# Nanobody design against an Anaerococcus protein

The target is the large polyvalent protein associated domain-containing protein from Anaerococcus.

Target sequence: MTTLTTNYPYNNIVGKNYDKNLTTKEISKEVKKQAKKLYPEIKISARSEYNAIWINIKVKEENEETKEIRNNIQKLLNSYNYDKGDAMTDYFDSNFYGFVKLELI

Starting nanobody, numbered sequentially along its chain: QVQLQESGGGLVQAGGSLRLSCAASGRIFRILLMGWYRQAPGKERELVATIIINGYIEYADSVRGRFTIARDNAKNTVYLQMNSLNPEDTAVYYCNAYAKTGRGLFPDDYWGQGTQVTVSS

Structure prediction before any mutation:
């Protein structure tokens, strides 16, 4: 099957919870709140500074379960973001840089 | 998929300096953040310094003014200049990167094997 498609030089990914009026501080607080609702026993911290959000999850070990938790919280964080890029110039434009990290204790 | 290789650690007298380097290699689409963490015996691993791809830098309070982080995006390399070292800086220093290995992929966390820094009094 041959399909003629119009390829744009830009790919726009907009998260379902994106809101241009939300600050990184508001987003970090909301993601932490939702993450605790999803994982009530989670040891989690969230902070924002400049255009970045850091979410740290304290775990006793890195395994399939804790990695899945990190990935789900990363997806939640990404749902407040967008990623617009120009594939021809390697230019990338996003609302913030979001980092979800497991922290071994 | 992404390998981090630290170098530059070693033994140094108090008041001295060391420069750590960390090169990232492998399947790299974009490195969003690079940084240094350290872990002393019996302590939790702690942040030392990070640098985001846009140039924003953060330091732990304990190293501010003595340590300088820099990155060379063309070489996918991060450096940590450590000045005015004291025995409390003794630790294994780990390189960290948050990187995407493909355009549509989530970033993931990558760690080096660590390099020992020992500061003698």
């Amino acid at each position: 099957m041959t399909t003629l498609t119009t390829n744009y030089p830009y790919n726009n990914i907009v998260g379902k919870n994106y809101d241009k009026n939300l600050t990184t501080k508001e987003i970090s607080k909301e993601v932490k709140k939702q993450a605790k609702k999803l994982y009530p026993e989670i040891k989690i911290s969230a902070r924002s500074e400049y255009n970045a959000i850091w979410i740290n999850i304290k775990v006793k070990e890195e395994n399939e379960e804790t990695k899945e938790i990190r990935n789900n919280i990363q997806k939640l964080l990404n749902s407040y973001n967008y990623d617009k890029g120009d594939a021809m110039t390697d230019y990338f434009d996003s609302n913030f840089y979001g980092f979800v990290k497991l922290e071994l204790i | 998929q992404v390998q981090l290789q630290e170098s530059g650690g070693g033994l140094v007298q108090a008041g001295g300096s060391l420069r750590l380097s960390c090169a990232a290699s492998g399947r790299i689409f974009r490195i969003l953040l690079m940084g240094w963490y350290r872990q002393a015996p019996g302590k939790e691993r702690e942040l030392v310094a990070t640098i985001i791809i846009n140039g924003y830098i953060e330091y732990a309070d304990s190293v501010r003014g003595r340590f300088t982080i820099a990155r060379d995006n063309a070489k996918n390399t991060v450096y940590l200049q450590m000045n005015s070292l004291n025995p409390e800086d003794t630790a294994v220093y780990y390189c960290n990167a948050y990187a995407k290995t493909g355009r549509g992929l989530f970033p993931d966390d990558y760690w080096g094997q660590g390099t020992q820094v020992t500061v003698s009094s």

All structures and binding effects described here are computed predictions, and none has been measured.

## Trial 1: Y56V

Each swap is made on the template, the best design so far, which is initially the starting nanobody. Y56V replaces a CDR2 tyrosine that hydrogen-bonds to target E49 and rests against both E49 and Y50.

The variant ranks about the same, and the template stays. Valine makes no consistent target contact, which suggests that the tyrosine's interactions contribute little.

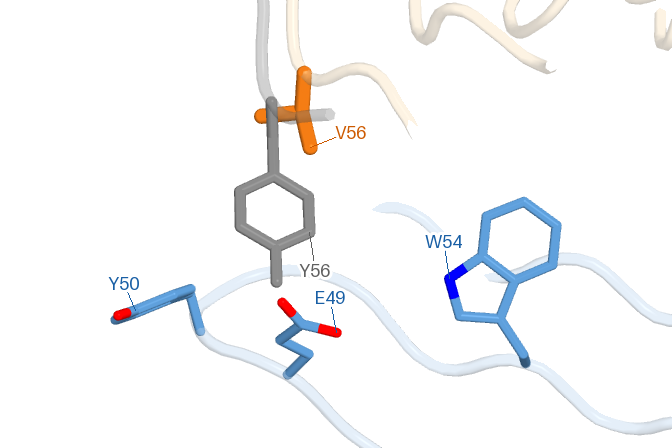
Y56V near target E49, Y50 and W54, with the old side chain gray, the new one orange and target residues blue. Only one of the repeated predictions is pictured each time, with dashes for its possible hydrogen bonds; only those that persist from model to model count as bonds in the text.

## Trial 2: L32Y

In CDR1, binder L32 lies against target F99. L32Y exchanges its branched side chain for a larger aromatic one.

Predicted affinity is essentially unchanged, so leucine stays. The tyrosine only grazes target Y97 and F99, so its extra surface probably adds little useful packing.

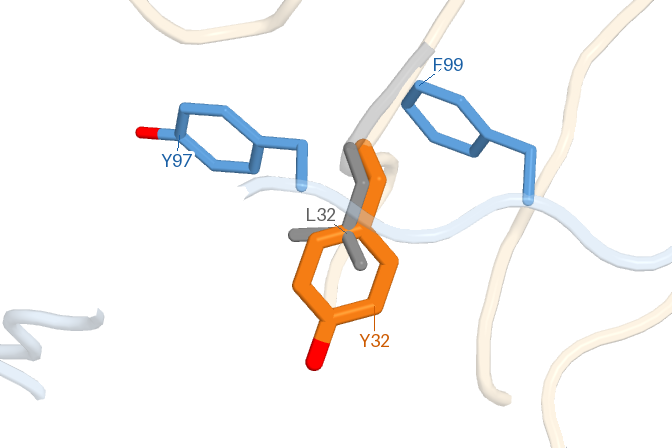
L32Y beside target Y97 and F99.

## Trial 3: Y98R

Binder Y98, in CDR3, contacts target F99, V100 and K101 and hydrogen-bonds to the V100 backbone. Y98R puts a positive charge beside this strand.

The design ranks far worse and is dropped. It has no reliable modelled placement, so new contacts are unknown. Lost ring packing and repulsion from target K101 are plausible causes.

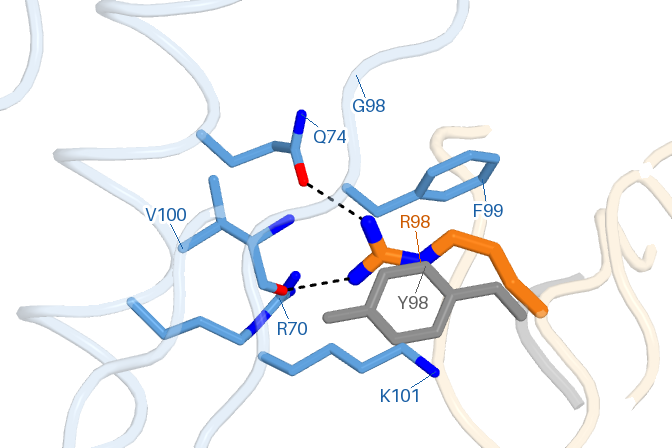
Y98R with target F99, V100 and K101.

## Trial 4: F106Y

F106Y adds a hydroxyl to a CDR3 ring that leans on Q74 and K75 in a target helix.

The ranking hardly moves, and the template keeps phenylalanine. Tyrosine meets target N71 and Q74, while binder L32 loses contact with target F99. The swap appears to rearrange contacts without a net gain.

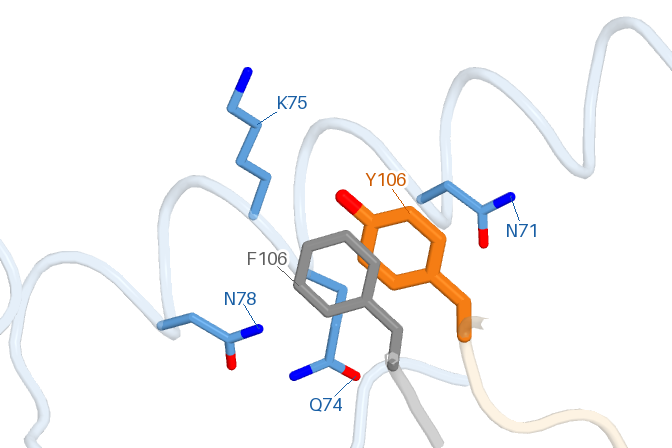
F106Y alongside target N71, Q74, K75 and N78.

## Trial 5: L33Y

Binder L33, in CDR1, sits against the aromatic target residues W54 and F99. L33Y introduces a longer side chain with a polar tip.

Predicted affinity is lower, and the swap is discarded. The binding arrangement becomes uncertain, but one possibility is that a rigid ring fits poorly in the space leucine occupies.

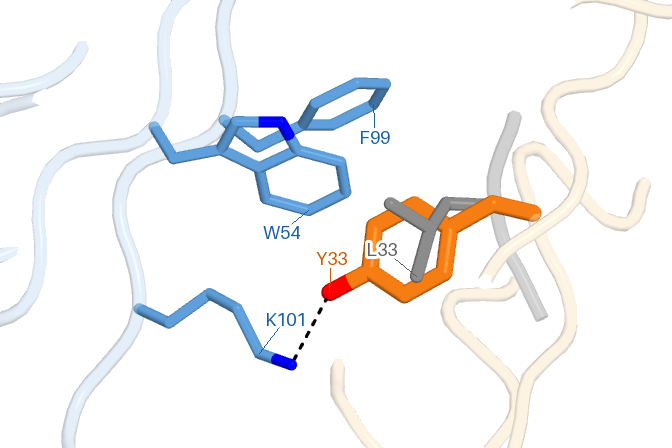
L33Y near target W54, F99 and K101.

## Trial 6: D108R

In CDR3, D108 forms a salt bridge with R70 on a target helix. D108R reverses the binder residue's charge.

This variant ranks worse, so aspartate remains. No dependable picture of the complex emerges. Arginine probably turns attraction into repulsion, since target R70 and nearby K67 are both positive.

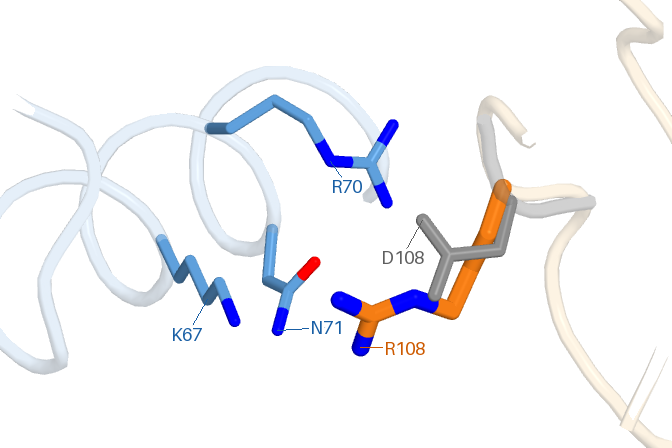
D108R overlaid on the template's pose, with target K67, R70 and N71.

## Trial 7: Y98L

Y98L places a smaller hydrophobic residue where the binder's tyrosine lies along target F99, V100 and K101 and bonds to the V100 backbone.

The modelled interface deteriorates, and the template is unchanged. The new contacts cannot be assigned reliably. Leucine's side chain cannot form hydrogen bonds, so it likely gives up the tyrosine's polar interaction with nothing in return.

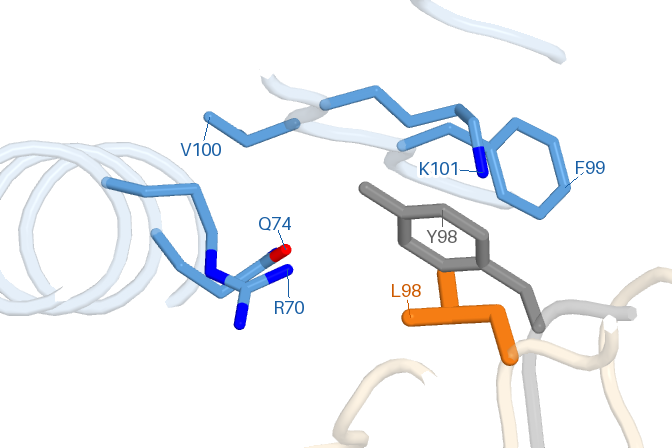
Y98L beside target F99, V100 and K101.

## Trial 8: D109S

Binder D109, in CDR3, touches target K101 and forms a salt bridge with it. D109S substitutes a small, neutral, polar side chain.

The result is lower predicted affinity, and serine is not kept. The nanobody's placement is uncertain; presumably serine loses the charge pairing and is too small to compensate through packing.

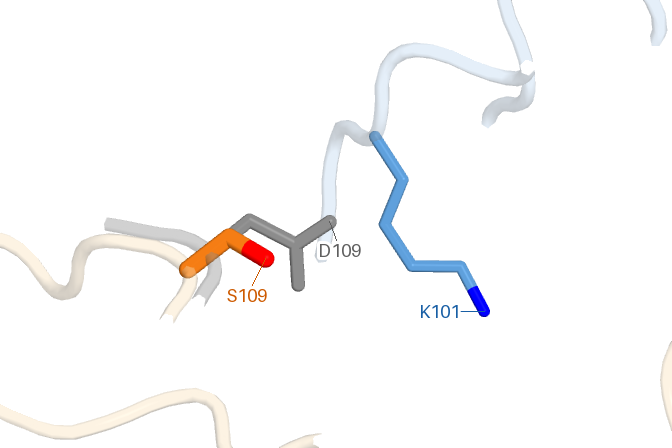
D109S next to target K101.

## Trial 9: Y98D

Y98D puts a short, acidic side chain in place of the binder tyrosine that contacts target F99, V100 and K101 and bonds to the V100 backbone.

The design ranks better and becomes the template. Aspartate still touches target F99 and trades the backbone bond for a salt bridge with K101. Charge complementarity would explain the series: beside this lysine, a negative residue helps, neutral leucine cannot make up for the tyrosine, and positive arginine does worst.

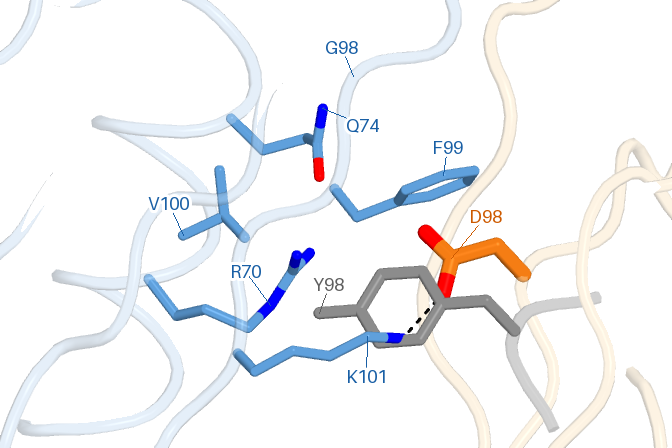
Y98D with target F99, V100 and K101.

## Trial 10: D98H

The template's D98 contacts target F99 and pairs with K101. D98H replaces it with a mostly neutral ring.

Predicted affinity is lower, so D98 stays. Histidine retains the F99 contact without the salt bridge. Elsewhere, binder R103 and D109 gain packing with target A87 and K101, respectively, while binder I53 leaves target F92. Despite these shifts, the missing negative charge is the simplest explanation.

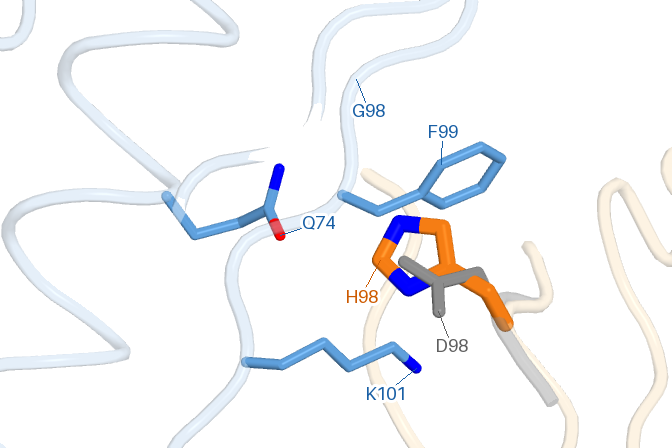
D98H among target Q74, G98, F99 and K101.

## Trial 11: L33F

L33F introduces a ring without a hydroxyl where the binder's leucine meets target W54 and F99.

The modelled interface deteriorates sharply, and leucine is retained. There is no trustworthy bound arrangement to inspect. Because both phenylalanine and tyrosine do poorly here, ring size or shape is a likelier problem than polarity.

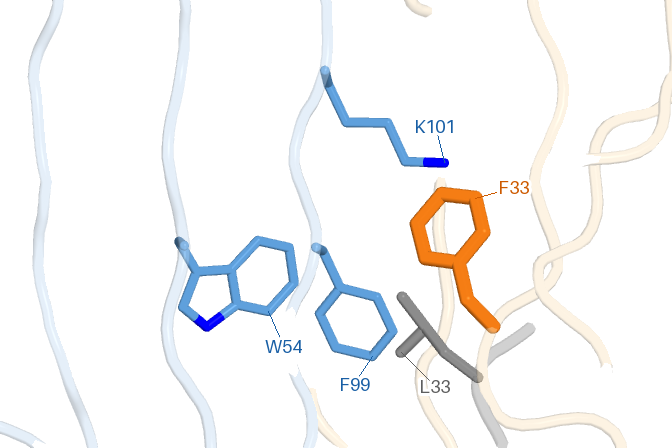
L33F near target W54, F99 and K101.

## Trial 12: D109Y

In the template, binder D109 makes a salt bridge with target K101. D109Y exchanges that charge for a large aromatic side chain.

Predicted affinity is much higher, and this design becomes the template. Tyrosine lies against target R70, K101 and L102 and hydrogen-bonds to the L102 backbone. Binder R30, I52 and N54 also gain interactions with target D83, W54 and N51, respectively, while binder E44 and T50 lose contacts. Unlike serine, tyrosine seems to more than repay the lost salt bridge. Having binder D98 near K101 may also make this charge easier to spare.

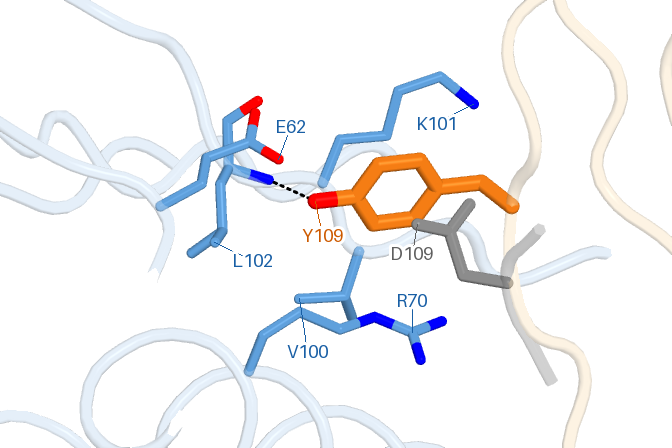
D109Y with target R70, K101 and L102.

## Trial 13: R103G

Binder R103, in CDR3, touches target I13, forms a salt bridge with D83 and hydrogen-bonds to the backbones of N11 and D83. R103G removes the side chain entirely.

The variant ranks level with the template and is not adopted. Glycine bonds to target N11 through its backbone, while binder R30 and L32 lose their interactions with target D83 and Y97. The contacts do not explain why these losses cost so little.

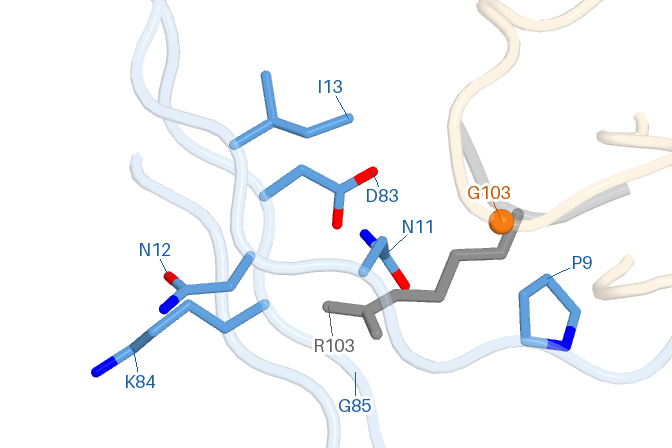
R103G beside target N11, I13 and D83.

## Trial 14: Y109I

Y109I puts a branched hydrophobic residue in place of the binder ring that spans target R70, K101 and L102 and bonds to the L102 backbone.

The design ranks far worse, so tyrosine stays. Isoleucine reaches only R70. Binder R30, R103 and F106 also lose interactions, although binder R45 gains a salt bridge with target E62. Hydrophobicity alone appears insufficient here; the tyrosine's reach and hydrogen bonding probably matter.

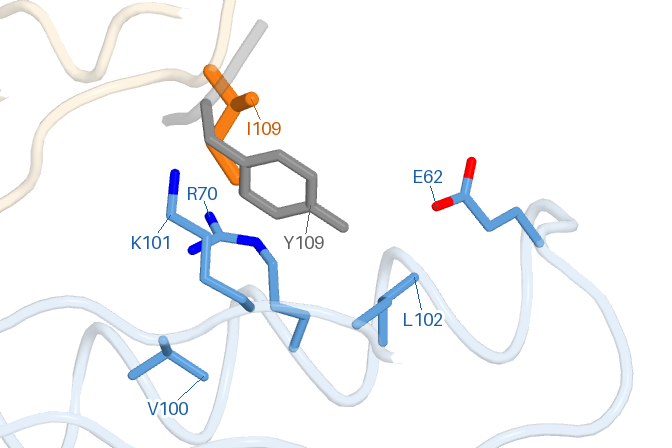
Y109I near target E62, R70, K101 and L102.

## Trial 15: P107N

In CDR3, P107 rests against target Q74, and its backbone hydrogen-bonds to target R70. P107N replaces the rigid ring with an amide side chain.

The modelled interface improves, and the swap joins the template. Asparagine preserves those contacts and adds hydrogen bonds to target Q74, N78 and the G98 backbone. Nearby, binder L105 gains contacts with target I13 and N78. An amide can both donate and accept hydrogen bonds, which likely suits this polar site between helix and strand.

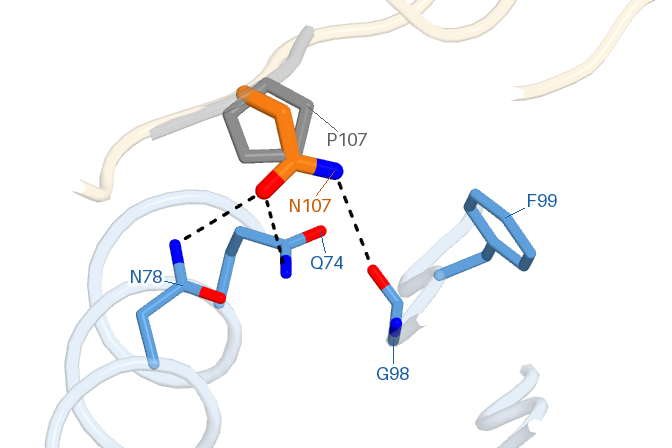
P107N among target Q74, N78, G98 and F99.

## Trial 16: R30L

Binder R30, in CDR1, forms a salt bridge with target D83 and lies against F92. R30L removes the charge but keeps a nonpolar surface.

Predicted affinity holds about steady, and the template retains arginine. Leucine still meets F92, while binder R103 and G104 gain hydrogen bonds to D83. These may offset the lost salt bridge, or the bridge may contribute little.

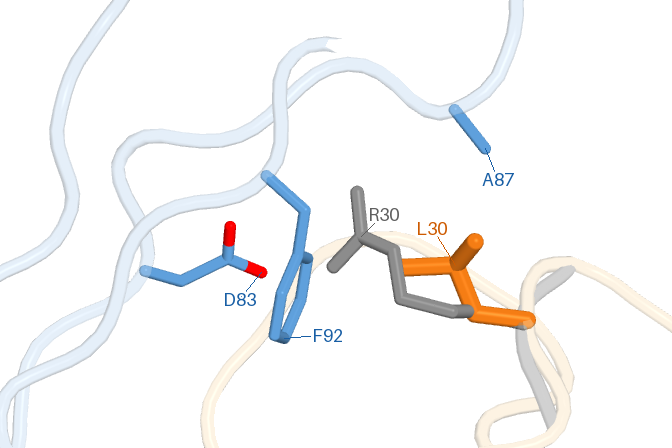
R30L with target D83, A87 and F92.

## Trial 17: F106H

Binder F106 now contacts target N71, Q74 and K75. F106H makes its ring smaller and more polar.

There is no clear change in rank, so phenylalanine stays. Histidine only brushes target R70, N71 and N78, and binder N107 loses its backbone bond to R70. Together with the tyrosine result, this suggests that the exact packing of this ring matters little.

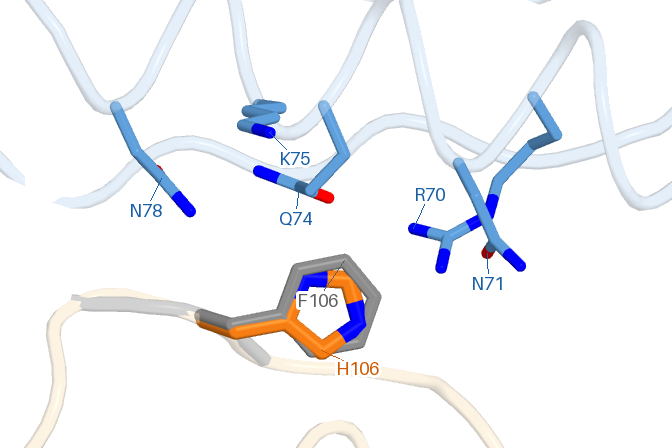
F106H alongside target R70, N71, Q74, K75 and N78.

## Trial 18: Y56M

In the current template, binder Y56 touches target Y50. Y56M gives this CDR2 position a flexible, nonpolar side chain.

The two designs rank about equally, leaving the template in place. Methionine spreads across target E49, Y50, A52 and W54. Since neither broader contact here nor lost contact with valine shifts the ranking, the position is probably peripheral.

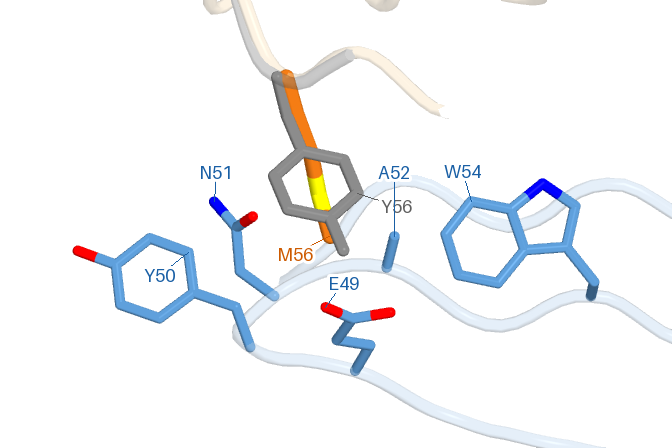
Y56M beside target E49, Y50, A52 and W54.

## The final design and what the predictions favor

The best design is the template from trial 15. It carries Y98D, P107N and D109Y, all in CDR3, and ranks far better than the starting nanobody, with a confidently predicted interface.

Final sequence: QVQLQESGGGLVQAGGSLRLSCAASGRIFRILLMGWYRQAPGKERELVATIIINGYIEYADSVRGRFTIARDNAKNTVYLQMNSLNPEDTAVYYCNADAKTGRGLFNDYYWGQGTQVTVSS

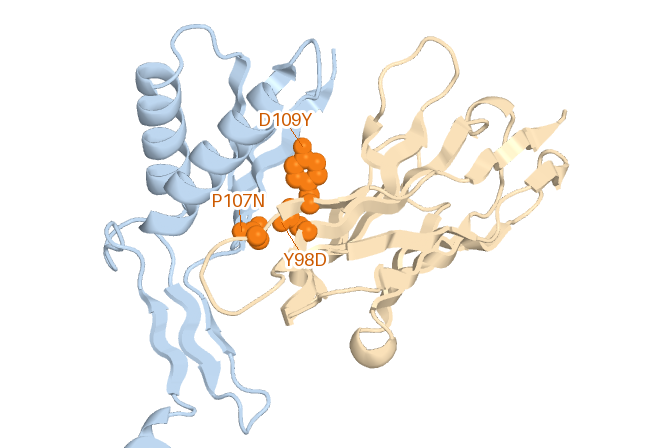
The final complex, with the target pale blue, the binder pale orange and the side chains changed by Y98D, P107N and D109Y as orange spheres.

The predictions favor a CDR3 that engages both the target's helix and its strand around K101. Binder position 109 does best with tyrosine, which combines broad packing with a bond to the target backbone, and position 107 benefits from a hydrogen-bonding amide. Aspartate is favored at binder 108, facing target K67 and R70. It is also favored at binder 98, near target K101, although the final model shows D98 touching F99 without that salt bridge.

The target's aromatic patch of F92, Y97 and F99 is met by aliphatic binder residues L32, L33, I52 and I53, though the isoleucines are untested. Binder positions 30, 32, 56, 103 and 106 tolerate the swaps tried without benefiting from them. The predictions argue against giving the binder arginine at 98 or 108, leucine or histidine at 98, aromatic rings at 33, or serine or isoleucine at 109.